Biochemist: The target is a clan AA aspartic protease from Chloroflexota, possibly one domain of it: MGHIYVDSIIQSKDGERTVKMSVDTGSTFSMLPQALVAELAMMQLPGWKQKVELADGSVKEYPVAIGTIEVAGRKSTGERVLIAEVSEPVLGVLTLEALGLTVDPTTREVKASRSWQARGPWEARPIA

The starting design is a 90-residue minibinder: EDIEMRRGLVTVRDPSSAALRRIIRALARAVGRERIARFRFLRQDPETGVITRAVTFSPRREAIARRLEPVPGSLLVVEVDGEPYAFQLE

Structure prediction before any mutation:
């Protein structure tokens, strides 16, 4: 799968900021560098960690922030993101699902997902 | 009792499932169900801070709160008009 990028609008107290994010369907969570989370004044959850099992089987723990993310005219507030040392922001599977979006591997475009709406919004997504 | 909506973390001194349901109902009444996009429930291991449960649910599904099994320190995040608000149950 090649690199797929989207413009994401992330809300902050002082307005909106467009952030170019790398779409990674192999990542459960969206990830933002600490400097960006701070610049956007996102709600950080001190003392809270998200445990993630990486592709190589190792386990890492990440601090968590909460924010509003909009992609392709679809907005999700209260979205959980991980604060991570990434060279560029990552848009993960849970954020795509919250927005009702999927990746078309042929066109390399983000598009609406019809199957997401059929499952109902209460479905638990236990993680870790 | 009225729910105060303010920026940052609000503490609620009752970590029971019944209290969680009351908070959800009070929020829906105070704000309007249509203005709440979803609730997010988070529970952590108090020793490590690691999230042990994360559930997202619709405001129309308040009965889910009976199944969330909150513990002291659990967090309810509600999104209203594009802003997240957090309530910590203690």
């Amino acid at each position: 799968m090649g690199h797929i990028y989207v413009d994401s609008i992330i809300q902050s107290k002082d307005g909106e900021r467009t952030v170019k994010m790398s779409v990674d369907t192999g990542s459960t969570f969206s990830m933002l560098p600490q400097a960006l989370v701070a610049e956007l004044a996102m709600m950080q959850l001190p003392g809270w960690k998200q445990k993630v099992e990486l592709a190589d089987g190792s386990v890492k723990e990440y601090p968590v922030a909460i924010g509003t993310i909009e992609v392709a005219g679809r907005k999700s507030t209260g979205e959980r993101v991980l604060i991570a040392e990434v060279s560029e922001p990552v848009l993960g599977v849970l954020t795509l699902e919250a927005l009702g979006l999927t990746v078309d591997p042929t066109t390399r475009e983000v598009k609406a997902s019809r199957s997401w709406q059929a499952r109902g919004p209460w479905e638990a997504r236990p993680i870790a | 009792e009225d729910i105060e909506m303010r920026r940052g973390l609000v503490t609620v001194r009752d970590p029971s499932s019944a209290a969680l349901r009351r908070i959800i109902r009070a929020l829906a009444r105070a704000v309007g169900r249509e203005r709440i996009a979803r609730f997010r429930f988070l529970r952590q291991d108090p020793e490590t801070g690691v999230i042990t449960r994360a559930v997202t649910f619709s405001p129309r599904r308040e009965a889910i709160a009976r199944r969330l099994e909150p513990v002291p320190g659990s967090l309810l995040v509600v999104e209203v008009d594009g802003e997240p608000y957090a309530f910590q149950l203690e």

How does it sit?

Structural biologist: Every structure and binding effect here is predicted; none of these binders has been made or tested. The binder's strands lie against target Met43, Leu45, Trp48 and Ile66. Its loop residues Gly49 and Ile51 form backbone hydrogen bonds with target Lys49, while its Arg40 and Glu79 meet the target's 76–79 stretch.

Biochemist: Binder Leu42 packs against target Trp48 and Arg80. By your estimate, does tyrosine in its place strengthen, weaken or preserve binding?

Structural biologist: Weakens it greatly, by this estimate. No reliable pose emerges, so there are no contacts to explain why. The starting design remains the current lead.

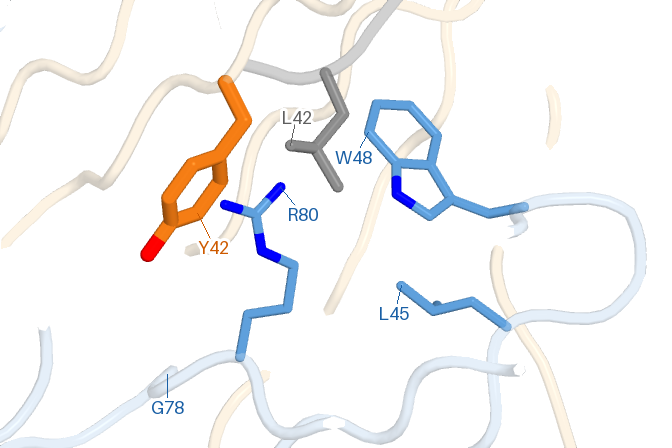
Tyrosine in place of Leu42 near target Trp48 and Arg80, with the old side chain gray, the new one orange and target residues blue. Throughout, dashed lines are the polar contacts of just the one model drawn; the text goes by what most predictions agree on, which may be fewer bonds.

Biochemist: Take serine in place of Thr48, which grazes target Lys49, and tyrosine in place of Ala86, which rests on target Met43. Is that a predicted improvement?

Structural biologist: Yes, a large one, and it becomes the current lead. The pose shifts, Ser48 makes a backbone hydrogen bond to target Lys49, and Tyr86 covers target Met43 and Ile66. The ring plausibly buries greasy surface that alanine cannot reach, though neither swap is isolated.

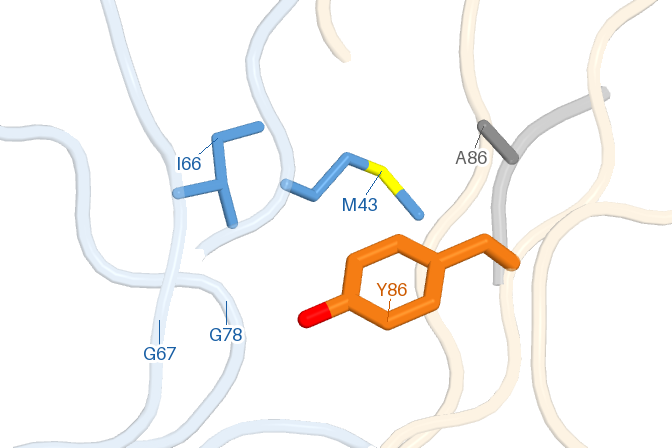
Tyrosine in place of Ala86, with target Met43 and Ile66.

Biochemist: Next come leucine in place of Gly49, isoleucine in place of Ser58, valine in place of Ile64 and serine in place of Gln88. Gly49 bonds to target Lys49, Gln88 brushes target Trp48, and the others lack steady contacts. Is affinity gained or lost?

Structural biologist: Predicted affinity falls sharply. Leu49 meets target Lys51 and Val59 but gives up the backbone bond, and in the shifted pose binder Arg40 loses its salt bridge. Bulk at 49 may disrupt the loop's pairing, but the other swaps could contribute.

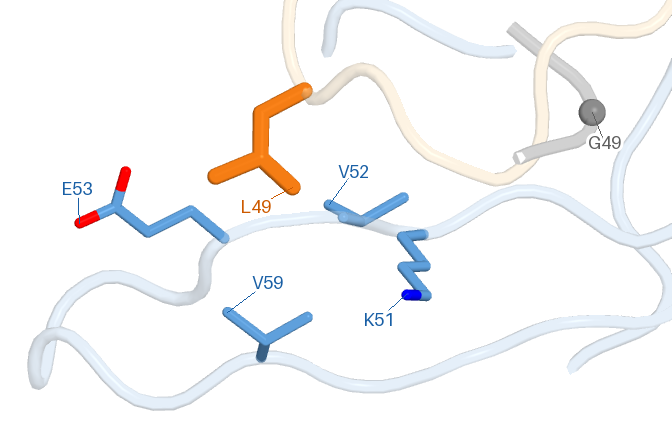
Leucine in place of Gly49 near target Lys51 and Val59, with the old binder laid onto the new pose.

Biochemist: How would binding shift with methionine in place of Leu68, which has no steady target contact?

Structural biologist: It would likely weaken. Methionine finds no partner either, while binder Ser48 loses its bond and Leu75 leaves target Leu45. Any effect seems indirect.

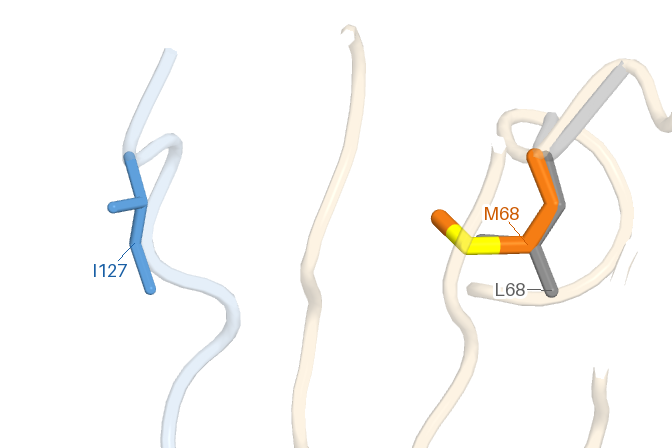
Methionine in place of Leu68, with target Ile127.

Biochemist: What is your estimate for tyrosine in place of Arg53, which has no steady contact, and serine in place of Glu79, which packs and hydrogen-bonds with target Thr77?

Structural biologist: Much weaker predicted binding, with no dependable pose. Serine may be too short to reach target Thr77, although the tyrosine could also matter.

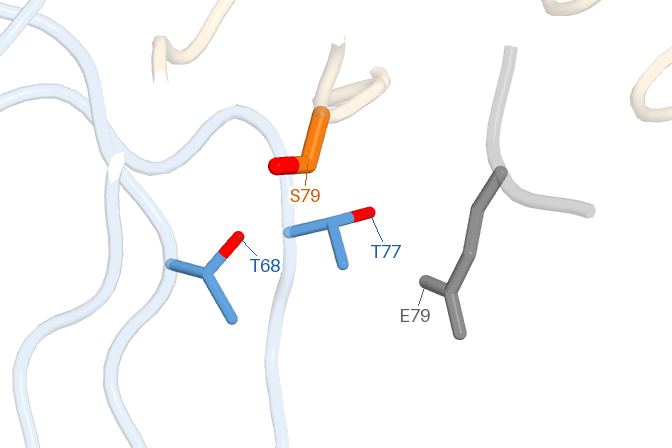
Serine in place of Glu79 near target Thr68 and Thr77, with the variant laid onto the earlier pose.

Biochemist: Does the lead improve with leucine in place of Phe57, which skims target Glu123, and arginine in place of that same Glu79?

Structural biologist: No, the prediction is a big step backward, and the pose is uncertain. Arginine has length but cannot accept a hydrogen bond as a carboxylate does, which may be part of the trouble.

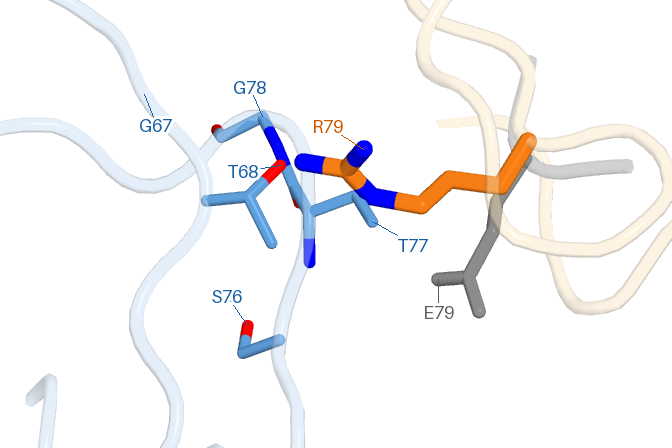
Arginine in place of Glu79 near target Thr68 and Thr77, with the variant laid onto the earlier pose.

Biochemist: Consider tyrosine in place of Leu42 on the current lead, where leucine still touches target Trp48 and Arg80. Gain or loss?

Structural biologist: A predicted gain, making this the current lead. Tyr42 keeps both partners, adds target Ile66 and hydrogen-bonds to the backbone of target Gly78 and Arg80. Binder Leu9 also settles on target Met43. The same swap fares badly on the starting design, so the pose that comes with Ser48 and Tyr86 probably lets the ring and hydroxyl fit.

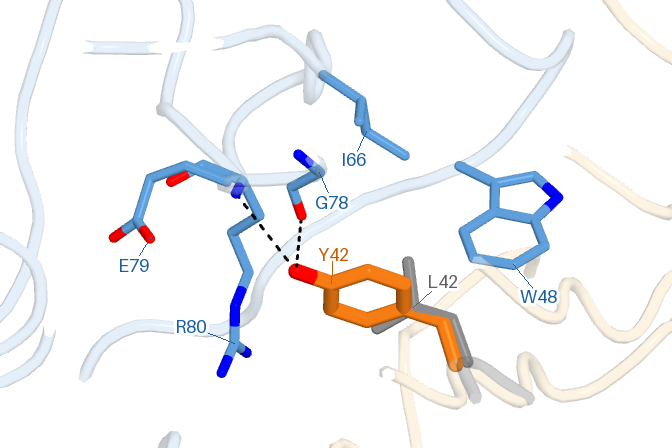
Tyrosine in place of Leu42, with target Trp48, Ile66, Gly78 and Arg80.

Biochemist: How would binding shift with alanine in place of both Leu9 and Arg40, glutamate in place of Thr56 and tyrosine in place of Arg61? Arg40 hydrogen-bonds to target Ser76 and Thr77 and forms a salt bridge with target Glu79. Leu9 is on target Met43, and the other two lack steady contacts.

Structural biologist: It would likely weaken a great deal. The alanines make only glancing contact, the pose moves, and binder Ser48 and Gly49 let go of target Lys49. Losing arginine's polar network is a plausible contributor.

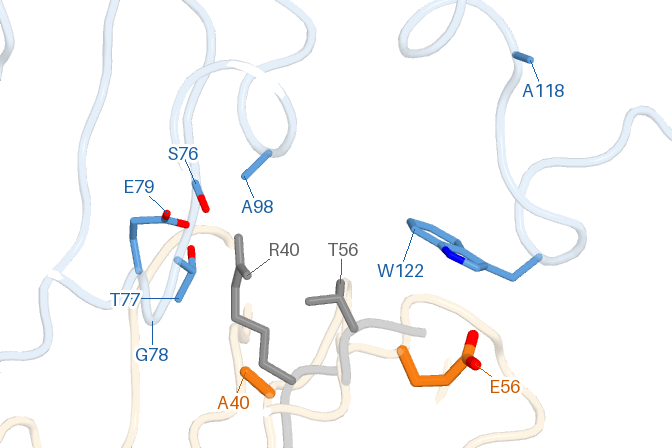
Alanine in place of Arg40 and glutamate in place of Thr56, with target Ser76, Thr77, Glu79 and Trp122.

Biochemist: Now estimate tyrosine in place of Leu9, leucine in place of Arg40, alanine in place of Gly49 and phenylalanine in place of Tyr86. The old residues meet, respectively, the target's Met43, its 76–79 stretch, its Lys49, and its Met43 and Ile66.

Structural biologist: Far weaker, by this estimate, with a shifted pose. Positions 9, 49 and 86 keep their partners, but Leu40 offers neither hydrogen bonds nor charge. That makes it the leading suspect.

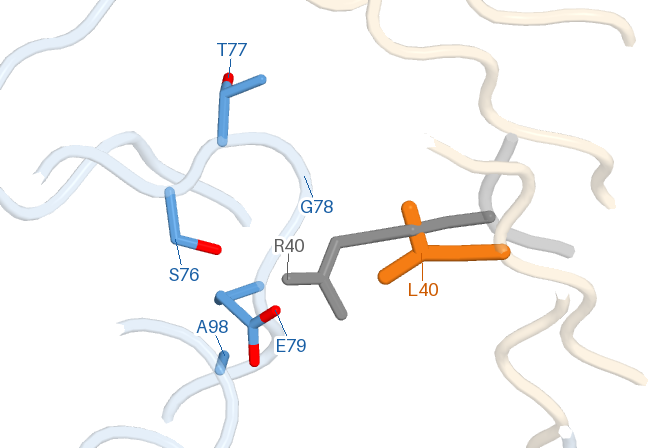
Leucine in place of Arg40, with target Ser76, Thr77, Gly78 and Glu79.

Biochemist: Is alanine in place of Leu9, the residue on target Met43, an improvement by itself?

Structural biologist: No, a predicted step backward. The contact disappears, the pose shifts and binder Leu75 leaves target Leu45. A methyl group is probably too small to support this hydrophobic edge.

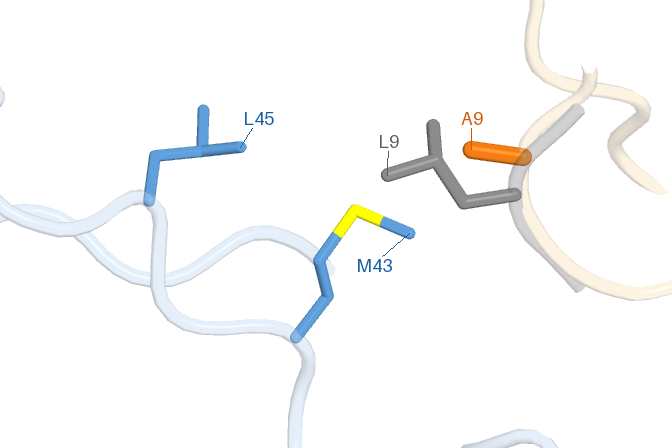
Alanine in place of Leu9, with target Met43 and Leu45.

Biochemist: Does affinity rise or fall with lysine in place of Arg38, which grazes target Lys75, and proline in place of Glu79, the partner of target Thr77?

Structural biologist: It is predicted to fall steeply, leaving no trustworthy pose. Proline removes the carboxylate and may distort the strand, though its effect is not separated from the lysine's.

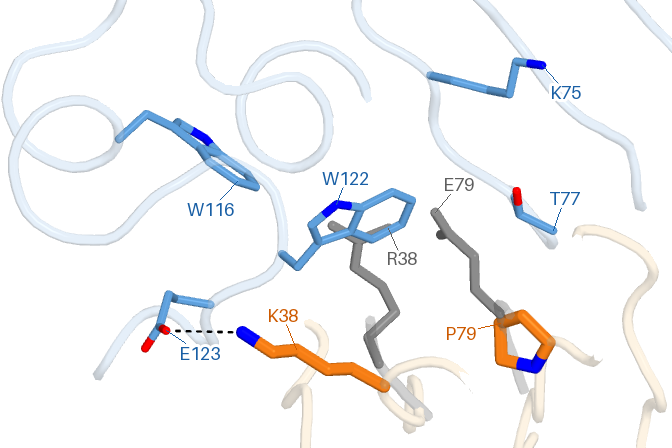
Lysine in place of Arg38 and proline in place of Glu79, with target Lys75 and Thr77.

Biochemist: How would binding respond to glutamate in place of Arg33 and serine in place of Ala37, neither in steady contact with the target?

Structural biologist: It would probably not shift, and the lead stands. Both stay clear of the target, which likely explains why even a charge reversal is tolerated.

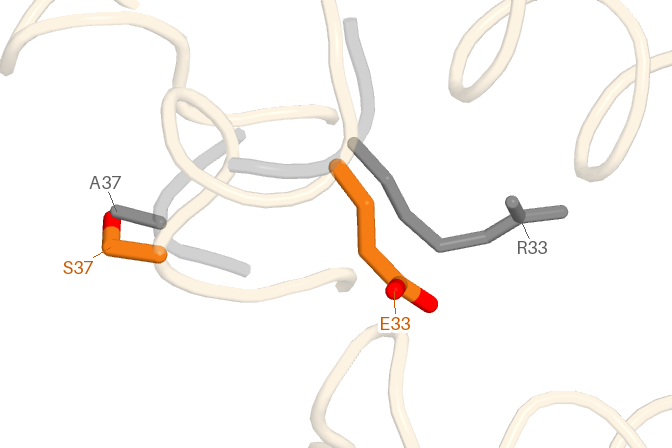
Serine in place of Ala37 and glutamate in place of Arg33, with no target residue close enough to draw.

Biochemist: And your estimate for valine in place of Gln44 with methionine in place of Ile51? Both old residues touch target Trp48, and Ile51 also meets target Val64 and Lys49.

Structural biologist: Binding is preserved, by this estimate, so the lead stays. Both still cover target Trp48. Met51 trades target Val64 for Arg80 and keeps its backbone bond, suggesting some freedom in side-chain shape here.

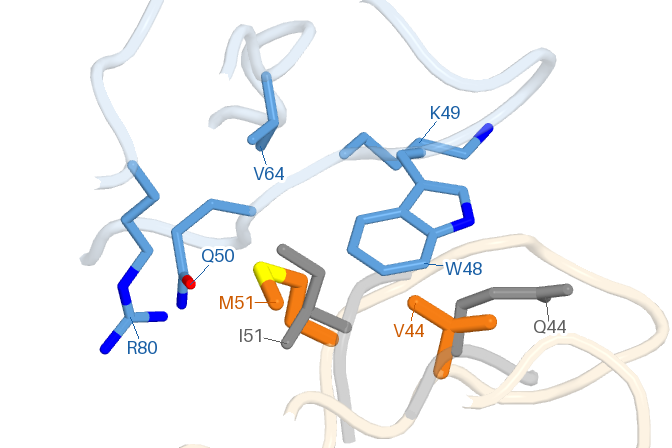
Methionine in place of Ile51 and valine in place of Gln44, with target Trp48, Lys49, Val64 and Arg80.

Biochemist: Take serine in place of Gly8, tryptophan in place of Arg43, and phenylalanine in place of both Tyr42 and Glu79. Gly8 brushes target Lys13 and Arg43 target Trp48; Tyr42 bonds to target Gly78 and Arg80, and Glu79 to target Thr77. An improvement?

Structural biologist: No, a major predicted setback, without a credible pose. Neither phenylalanine can make the old side-chain hydrogen bonds, a possible cause among several.

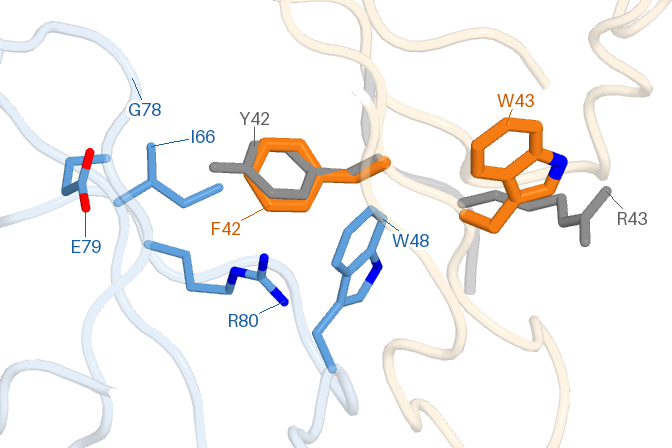
Phenylalanine in place of Tyr42 and tryptophan in place of Arg43 near target Trp48, Gly78 and Arg80, with the variant laid onto the earlier pose.

Biochemist: Does isoleucine in place of Leu9, against target Met43, gain or lose affinity?

Structural biologist: Neither, in the prediction, and the lead is unchanged. Isoleucine keeps the contact, so hydrophobic bulk seems to matter more than branching.

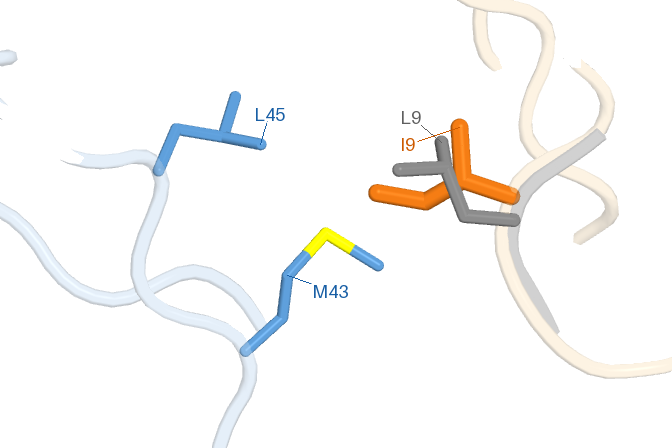
Isoleucine in place of Leu9, with target Met43 and Leu45.

Biochemist: How would binding shift with arginine in place of Tyr86, which covers target Met43 and Ile66?

Structural biologist: It would likely weaken drastically, and no convincing pose remains. A flexible, charged side chain presumably suits that nonpolar patch poorly.

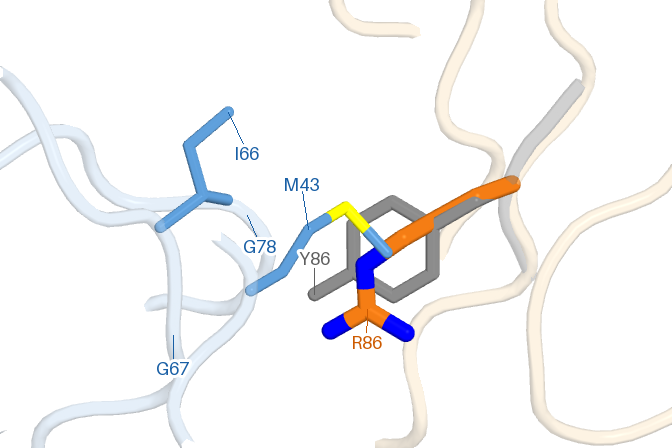
Arginine in place of Tyr86 near target Met43 and Ile66, with the variant laid onto the earlier pose.

Biochemist: What do you expect from methionine in place of Phe57, now without steady contact, and leucine in place of Val77, which grazes target Gly78?

Structural biologist: Weaker predicted binding. Neither gains a firm contact, binder Leu9 leaves target Met43, and binder Tyr42 loses its bond to target Arg80. Altered packing within the binder may be responsible.

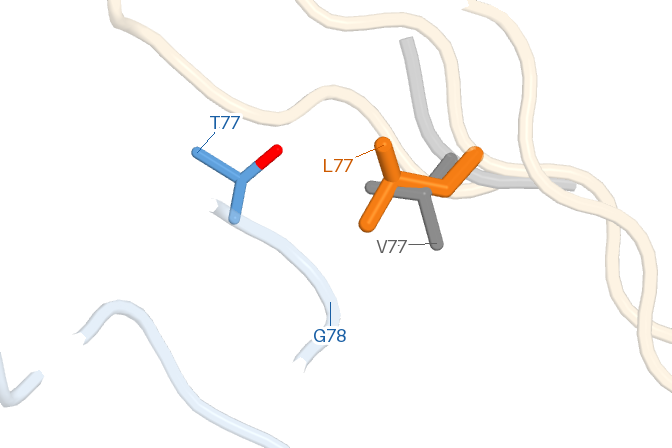
Leucine in place of Val77, with target Thr77 and Gly78.

Biochemist: Consider proline in place of Gln44, serine in place of Ala54, glycine in place of Ser58 and aspartate in place of Arg61. Gln44 lies on target Trp48, Ala54 skims target Arg80, and the others lack steady contacts. Is this an improvement?

Structural biologist: Yes, a predicted improvement, and it becomes the current lead. Pro44 stays on target Trp48, and Ser54 hydrogen-bonds to target Arg80. Binder Arg7 and Arg40 gain bonds to the backbone of target Lys13 and Gly78, respectively, though Leu9 leaves target Met43. The serine hydroxyl may help, but no single swap can take the credit.

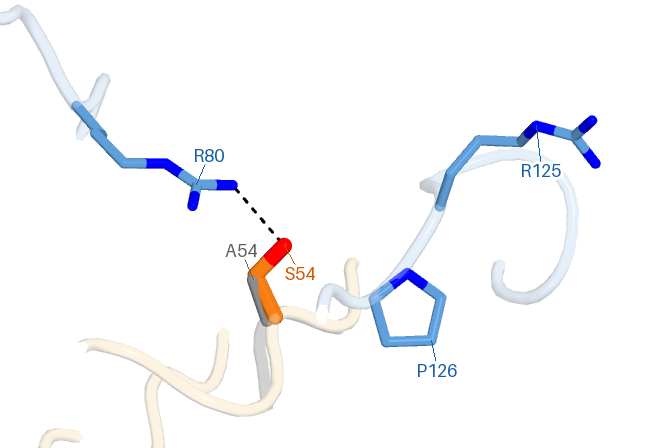
Serine in place of Ala54, with target Arg80, Arg125 and Pro126.

Biochemist: Which design comes out best overall?

Structural biologist: That last variant, predicted to bind far better than the start, with a confidently modelled interface. It carries Tyr42, Pro44, Ser48, Ser54, Gly58, Asp61 and Tyr86: EDIEMRRGLVTVRDPSSAALRRIIRALARAVGRERIARFRFYRPDPESGVITRSVTFGPRDEAIARRLEPVPGSLLVVEVDGEPYYFQLE

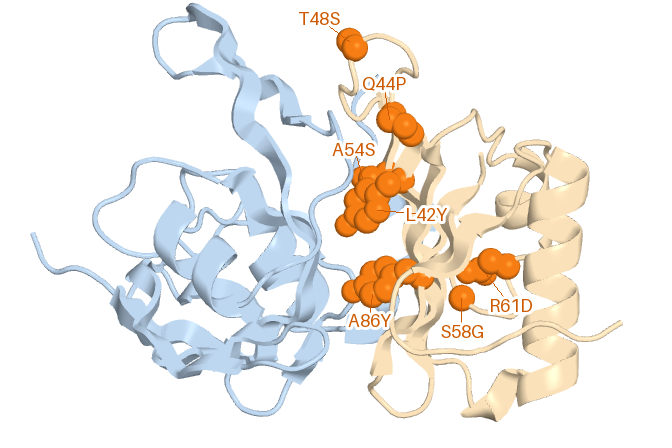
The final complex, with the target pale blue, the binder pale orange and side chains that differ from the start as orange spheres.

Biochemist: So what does this target want from a binder?

Structural biologist: The predictions favor nonpolar cover for target Met43, Leu45, Trp48 and Ile66, bordered by hydrogen bonds. On the binder, that means an aromatic ring at 86, leucine at 75, and tyrosine at 42 once Ser48 and Tyr86 are present. Positions 44 and 51 accept several side chains against target Trp48, while the 48–51 loop, with a small residue at 49, pairs with the backbone of target Lys49. Serine at 54 offers target Arg80 a hydrogen bond.

The predictions also favor keeping binder Arg40 and Glu79 for the target's 76–79 stretch: every variant replacing either fares far worse, though always alongside other swaps. They disfavor arginine at 86, alanine at 9 and methionine at 68, the last showing that a residue without steady target contact is not necessarily free to change.